A helical minibinder against an Adhaeribacter peptidyl-prolyl cis-trans isomerase

The binder covers a patch of beta strands on a peptidyl-prolyl cis-trans isomerase from Adhaeribacter. Valines and isoleucines form the middle of this surface, with polar and charged loops on either side.

Target sequence: MAKWIGNIFFCLWLALSAAYAQTDTTVTASGIKYVILQQGTGAKPTKNAQVRVNFTGKFKDGHIFDTSALDKKPLKVRLGRGEIIPAWEEILSLMQTGTKLIMVVPAQLGYGDKGLLSDEDGYTVPPGSDLIFEIELVDIKK

Starting binder, 63 residues: SAEEELFQLAAEMGIQPNVLELVYIEPRMEQIAEENGGMSEEELYEAAVEELLEYLREERAAQ

The predicted pose of the binder on its target:
Amino acid sequence: MAKWIGNIFFCLWLALSAAYAQTDTTVTASGIKYVILQQGTGAKPTKNAQVRVNFTGKFKDGHIFDTSALDKKPLKVRLGRGEIIPAWEEILSLMQTGTKLIMVVPAQLGYGDKGLLSDEDGYTVPPGSDLIFEIELVDIKK
Amino acid sequence: SAEEELFQLAAEMGIQPNVLELVYIEPRMEQIAEENGGMSEEELYEAAVEELLEYLREERAAQ
Repeated sequence: MAKWIGNIFFCLWLALSAAYAQTDTTVTASGIKYVILQQGTGAKPTKNAQVRVNFTGKFKDGHIFDTSALDKKPLKVRLGRGEIIPAWEEILSLMQTGTKLIMVVPAQLGYGDKGLLSDEDGYTVPPGSDLIFEIELVDIKK
Repeated sequence: SAEEELFQLAAEMGIQPNVLELVYIEPRMEQIAEENGGMSEEELYEAAVEELLEYLREERAAQ
């Protein structure tokens, strides 16, 4: 179980809790549940925007299946082209640039009943997997 | 209580209460329910809280 919870977050949480009103969990009509961790102030992406995001994706048991941290740079993402899972299409369209949130994604808005096959054997993401993403909208490319 | 200690320990680690519930407690309750038929929601919650508390205690002690 690889989770980053450190002493720095302990101190910052206490200070941030005093300074920021804690956001409630929001549930979208499609079934995404999310909590905004940091509200950005920039623009929202347009329909076909190219954006850069930082993210970590994990299963409900905490195992990470993918993260932009391995590349040490944000992932480039194109909206509106069917290249990303439906939950990402929806959530990124709702985020102002600079927003970081954590969300729980039902399987039908992720990789569905098909899952994501690995190159060797088995699945990178098993069929029917609900997913948890921490995602930050870093910027919008024109 | 275990619940109070869990939320306090999570707070010390920078985990907001609603994140603790959404990301840690609820998913663990769902896993326990899949493994054990017949448990009430209250029993699932208590089990999830106890497991997470032990996990976080071990994480803190390892620092």

Every structure and binding outcome described here comes from prediction, and none has been measured.

At the start, the binder's second helix supplies most of the interface. Its V19, L22 and V23 cover target V35, I102, V104 and I132. At one end, binder N18 hydrogen bonds to target Q22 and the backbone of T23. At the other, binder P27, E30 and Q31 meet the target loop carrying K60 and D61. This design is the initial running best, and each trial is built on and compared with the running best of the moment.

Trial 1 makes the replacement Q16R, and predicted binding is essentially unchanged. In a binder loop, glutamine rests against target Q22. Arginine instead hydrogen bonds to the backbone of target I36 and L37 and lies against L37, with a shift in pose. The new bonds bring no net advantage, so Q16 stays.

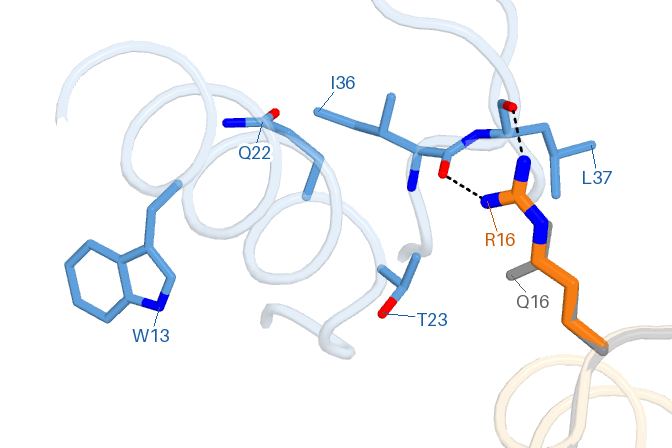
Q16R near target Q22, I36 and L37, with the old side chain in gray, the new one in orange and target residues in blue. Throughout, dashed lines are the polar contacts of just the one model drawn; the text counts only contacts that most of the models share.

Trial 2, A33E, also leaves predicted binding about the same. This position is on the second helix, but neither alanine nor glutamate keeps a contact with the target, which probably explains why the added charge matters little.

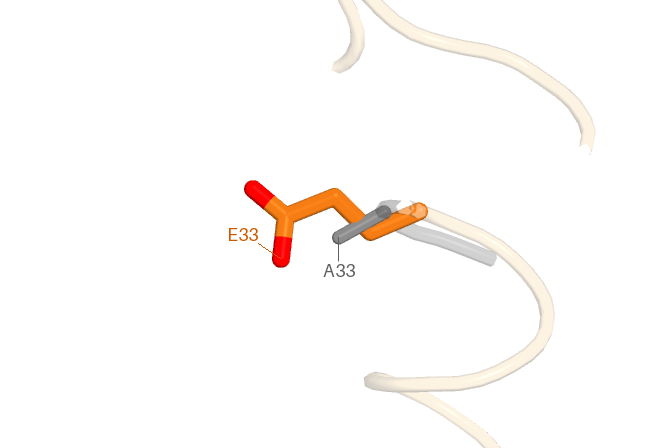
A33E, with no target residue near enough to show.

Trial 3 combines N18A and P27M, and the design is predicted to bind far worse. Alanine cannot make the side-chain hydrogen bonds that N18 offers target Q22 and T23, while methionine puts a long, flexible chain where proline meets target K60. The variant cannot be placed reliably on the target, and either replacement could be responsible.

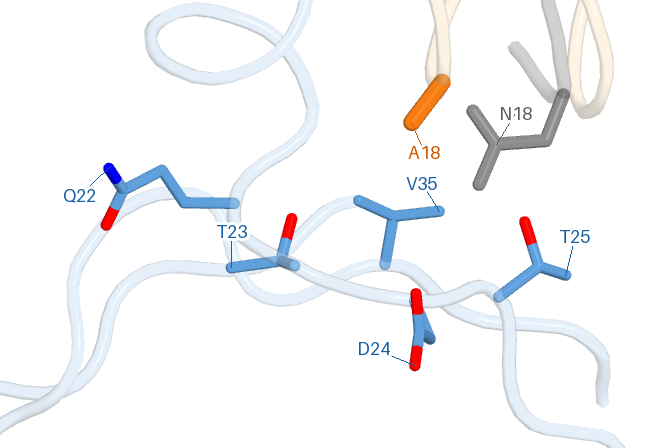
N18A among target Q22, T23, T25 and V35.

In trial 4, E30I reduces predicted binding. The glutamate forms a salt bridge with target K60, though it also sits near the negative charge of target D130. Isoleucine removes both attraction and repulsion, and the resulting pose is uncertain. A reasonable inference is that the salt bridge is worth more than the repulsion costs.

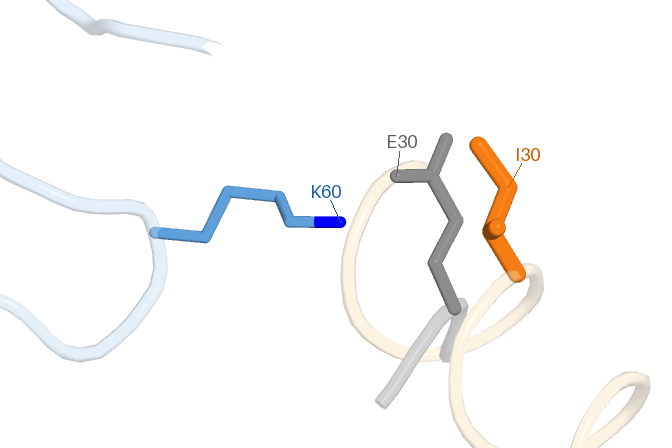
E30I beside target K60.

Trial 5 pairs V19P with E26K and is predicted to weaken binding greatly. Binder V19 sits against target V35, whereas E26 only grazes target K33. Proline may disturb the helix, and lysine may be repelled by K33, but no dependable pose emerges and the two effects cannot be separated.

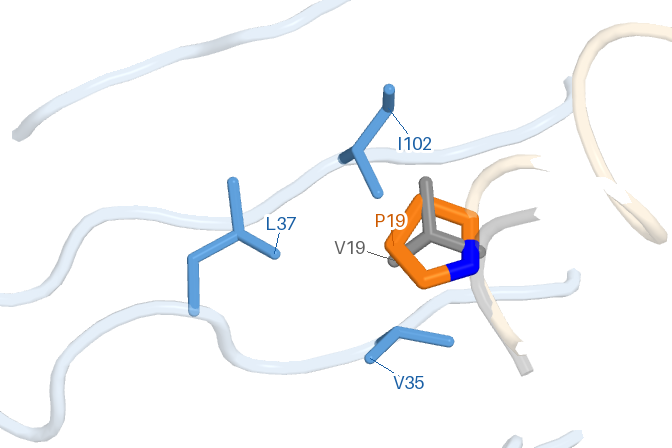
V19P laid onto the earlier design's pose, with target V35, L37 and I102.

With N18D in trial 6, predicted binding is reduced. Aspartate is about the size of asparagine, but it is charged and lacks the amide that donates hydrogen bonds. The variant has no trustworthy placement, so losing the bonds to target Q22 and T23 is only a plausible explanation. N18 is retained.

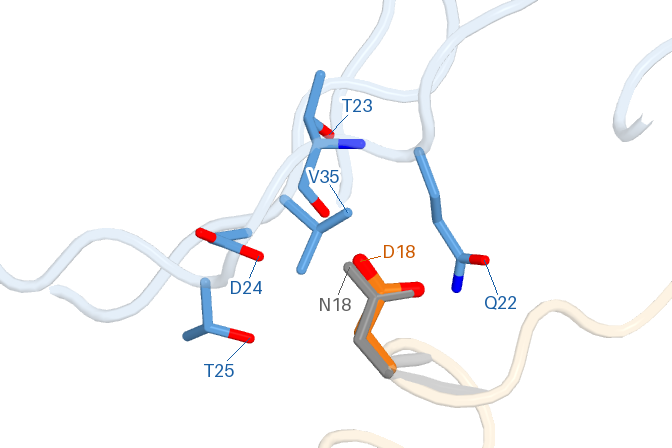
N18D overlaid on the earlier design's pose, near target Q22, T23, D24 and T25.

Trial 7 introduces Y55W, with no appreciable change in predicted binding. Neither aromatic side chain on the binder's third helix holds a consistent target contact. The pose shifts, but the larger ring brings no evident benefit.

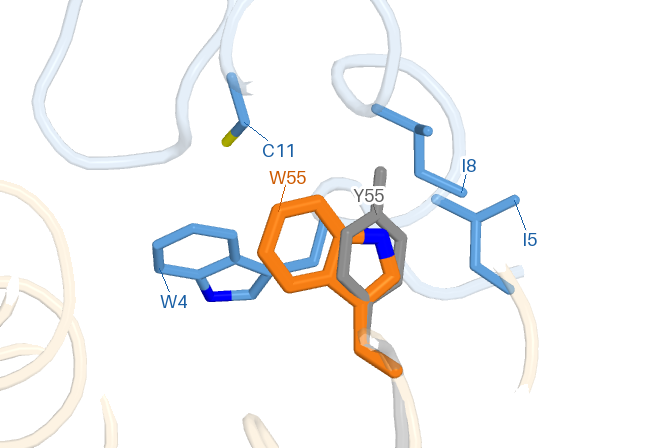
Y55W with the old binder laid onto the new pose, near target W4, I5, I8 and C11.

Predicted binding is likewise unchanged by G14V in trial 8. This binder loop position has no lasting target contact before or after. As the pose moves, binder Q31 comes against target K60 and binder E34 forms a salt bridge with it, yet these additions do not displace the running best.

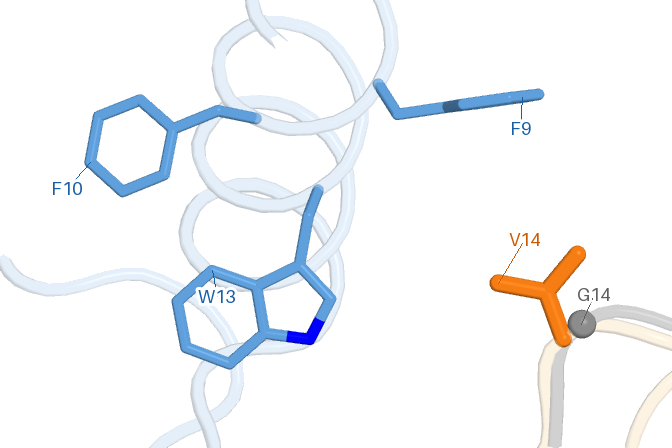
G14V with target F9, F10 and W13.

Trial 9 is M13E, and the design is predicted to bind about as well as before. Exchanging a hydrophobic side chain for an acidic one is chemically substantial, but neither engages the target steadily from this spot on the first helix.

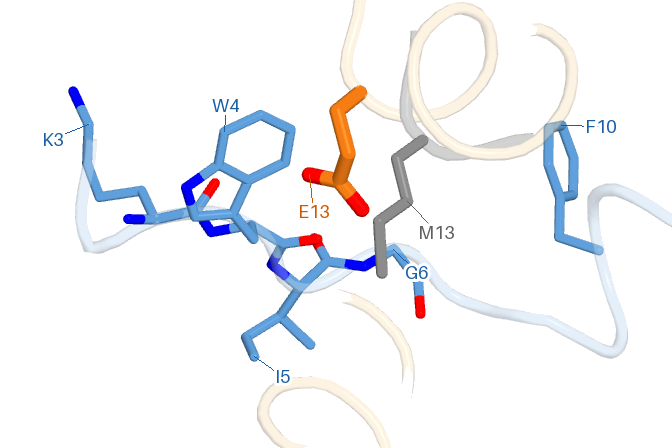
M13E with target K3, W4, I5 and F10.

Q16P, in trial 10, makes little difference to predicted binding. The binder loop trades glutamine's contact with target Q22 for proline's contact with target Y20, and the pose shifts. As with arginine, the loop seems able to accommodate a different side chain. The starting design remains the running best.

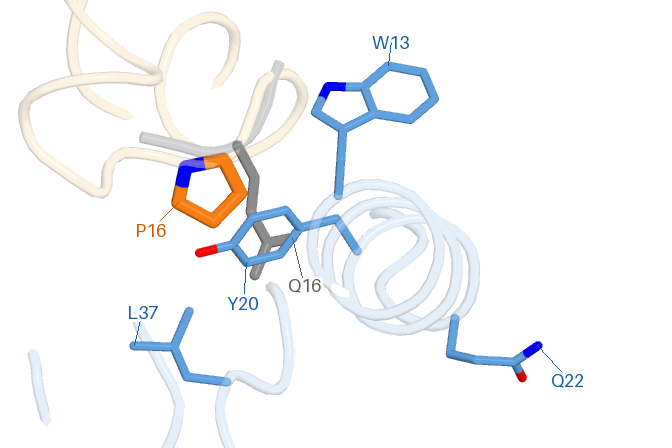
Q16P near target Y20, Q22 and L37.

Trial 11 brings together L52S and Y55Q, and predicted binding is greatly improved. Neither original residue on the third helix has a persistent target contact. Afterwards S52 still has none, and Q55 only brushes target D61 and G62. The clearer changes are on the second helix, where binder P27 reaches target I132, and binder R28 lies against target D61 and hydrogen bonds to its backbone. Smaller side chains on the third helix may let the second settle more closely, although neither replacement can be credited alone. Both are carried forward.

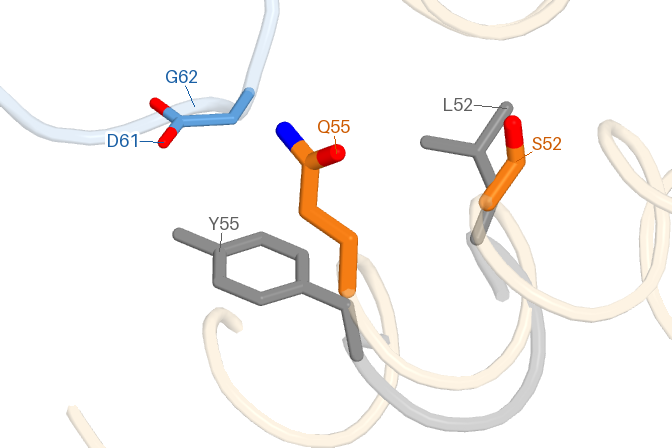
Y55Q and L52S with the old binder laid onto the new pose, showing target D61 and G62.

In trial 12, R28H is predicted to strengthen binding. Histidine stays against target D61 but gives up arginine's backbone hydrogen bond. Meanwhile, binder Q55 settles onto target G62 and binder P17 meets target Y20. The more compact side chain may permit a better overall fit that outweighs the lost bond. H28 joins the running best.

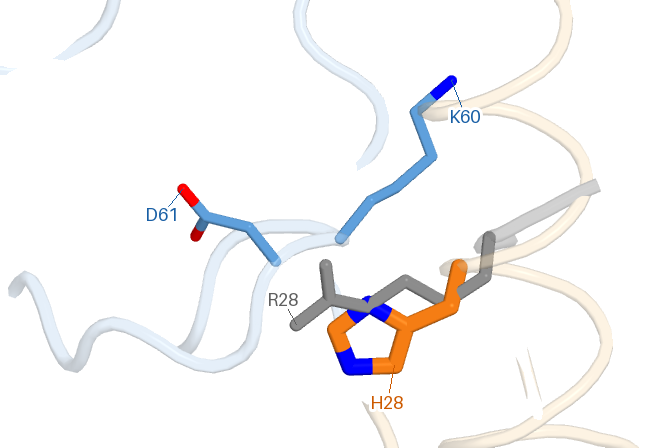
R28H beside target K60 and D61.

Trial 13 makes the replacement Q31L, and the design is predicted to bind better. In the running best, glutamine only skims target K60, whereas leucine rests against both K60 and D61. Charged residues have nonpolar carbons too, especially along the lysine chain, and leucine probably benefits from covering them. It also suits a helix well. L31 is kept.

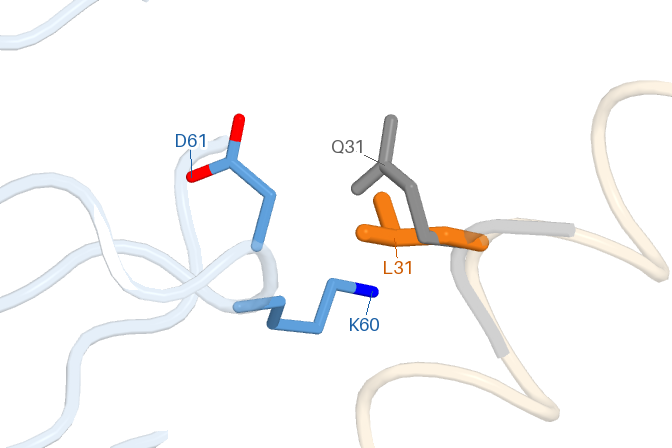
Q31L next to target K60 and D61.

Trial 14 combines Q16E and E26R, leaving predicted binding about level. Binder Q16 by now hydrogen bonds to target T23, while glutamate makes only glancing contact with target A21 and Q22. Arginine at position 26 loses the faint contact that E26 has with target K33. Both positions appear peripheral, and neither replacement is adopted.

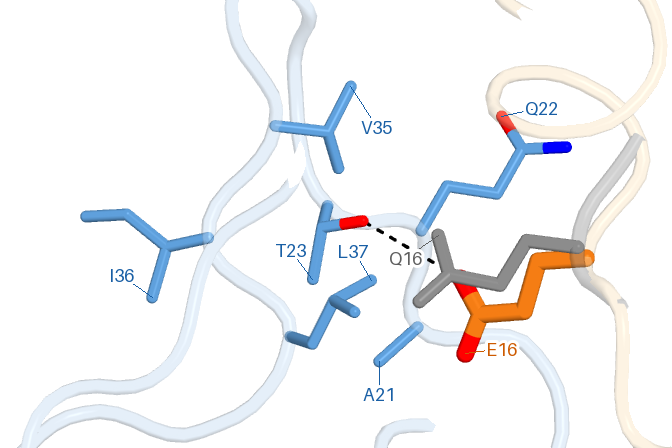
Q16E near target A21, Q22 and T23.

For N18T with V19L in trial 15, predicted binding is reduced. Threonine preserves the hydrogen bond to the backbone of target T23, but loses the bond N18 now makes to target T25 and its contact with V35. Leucine keeps valine's contact with target I102 but also leaves V35. Poorer coverage of this corner is a likely cause, though each replacement's share is unknown. Both are discarded.

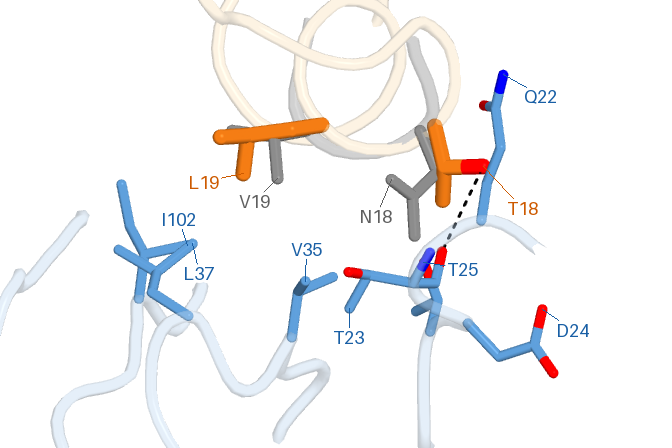
N18T and V19L with target T23, T25, V35 and I102.

Trial 16, L31I, leaves predicted binding effectively unchanged. Isoleucine lies against target K60 and D61 just as leucine does, suggesting that nonpolar bulk matters more here than where the side chain branches. Leucine stays.

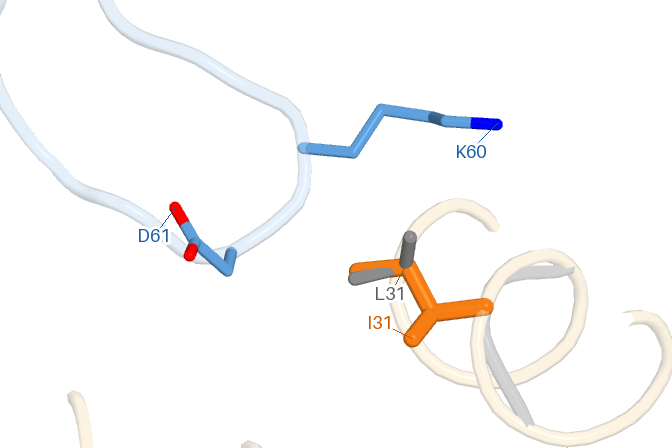
L31I with the old binder laid onto the new pose, beside target K60 and D61.

The overall best is the design from trial 13. It carries R28H, Q31L, L52S and Y55Q and is predicted to bind far better than the start.

Final binder: SAEEELFQLAAEMGIQPNVLELVYIEPHMELIAEENGGMSEEELYEAAVEESLEQLREERAAQ

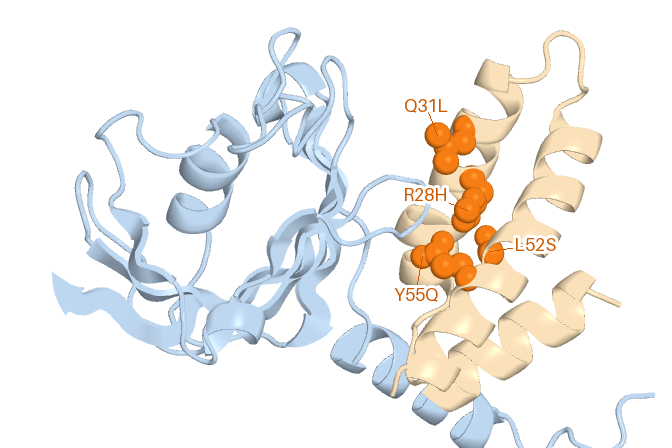
The whole final complex, with the target in pale blue, the binder in pale orange and side chains that differ from the start as orange spheres.

Against this target, the predictions favor a helix that lays hydrophobic side chains across the strands, as binder V19, L22, V23 and P27 do over target V35, I102, V104 and I132. At one end they favor asparagine at binder position 18, whose neutral amide bonds to target T23 and T25. Every variant that replaces it is predicted to bind worse, although only N18D isolates the position.

At the target's K60 and D61 loop, the predictions favor a mixture of charge and close packing: glutamate at binder position 30, histidine over arginine at 28, and leucine or isoleucine at 31. Salt bridges from binder E34 to target K60 and from binder E59 to target K58 also appear in the final model, though neither is tested directly. On the third helix, the smaller polar pair S52 and Q55 is preferred to leucine and tyrosine, despite little direct contact.

The changes to avoid, by these predictions, are removing the N18 amide, making position 30 hydrophobic, and pairing proline at 19 with lysine at 26. The replacements tried at binder positions 13, 14, 16 and 33 offer no predicted gain, even when they add a hydrogen bond or salt bridge.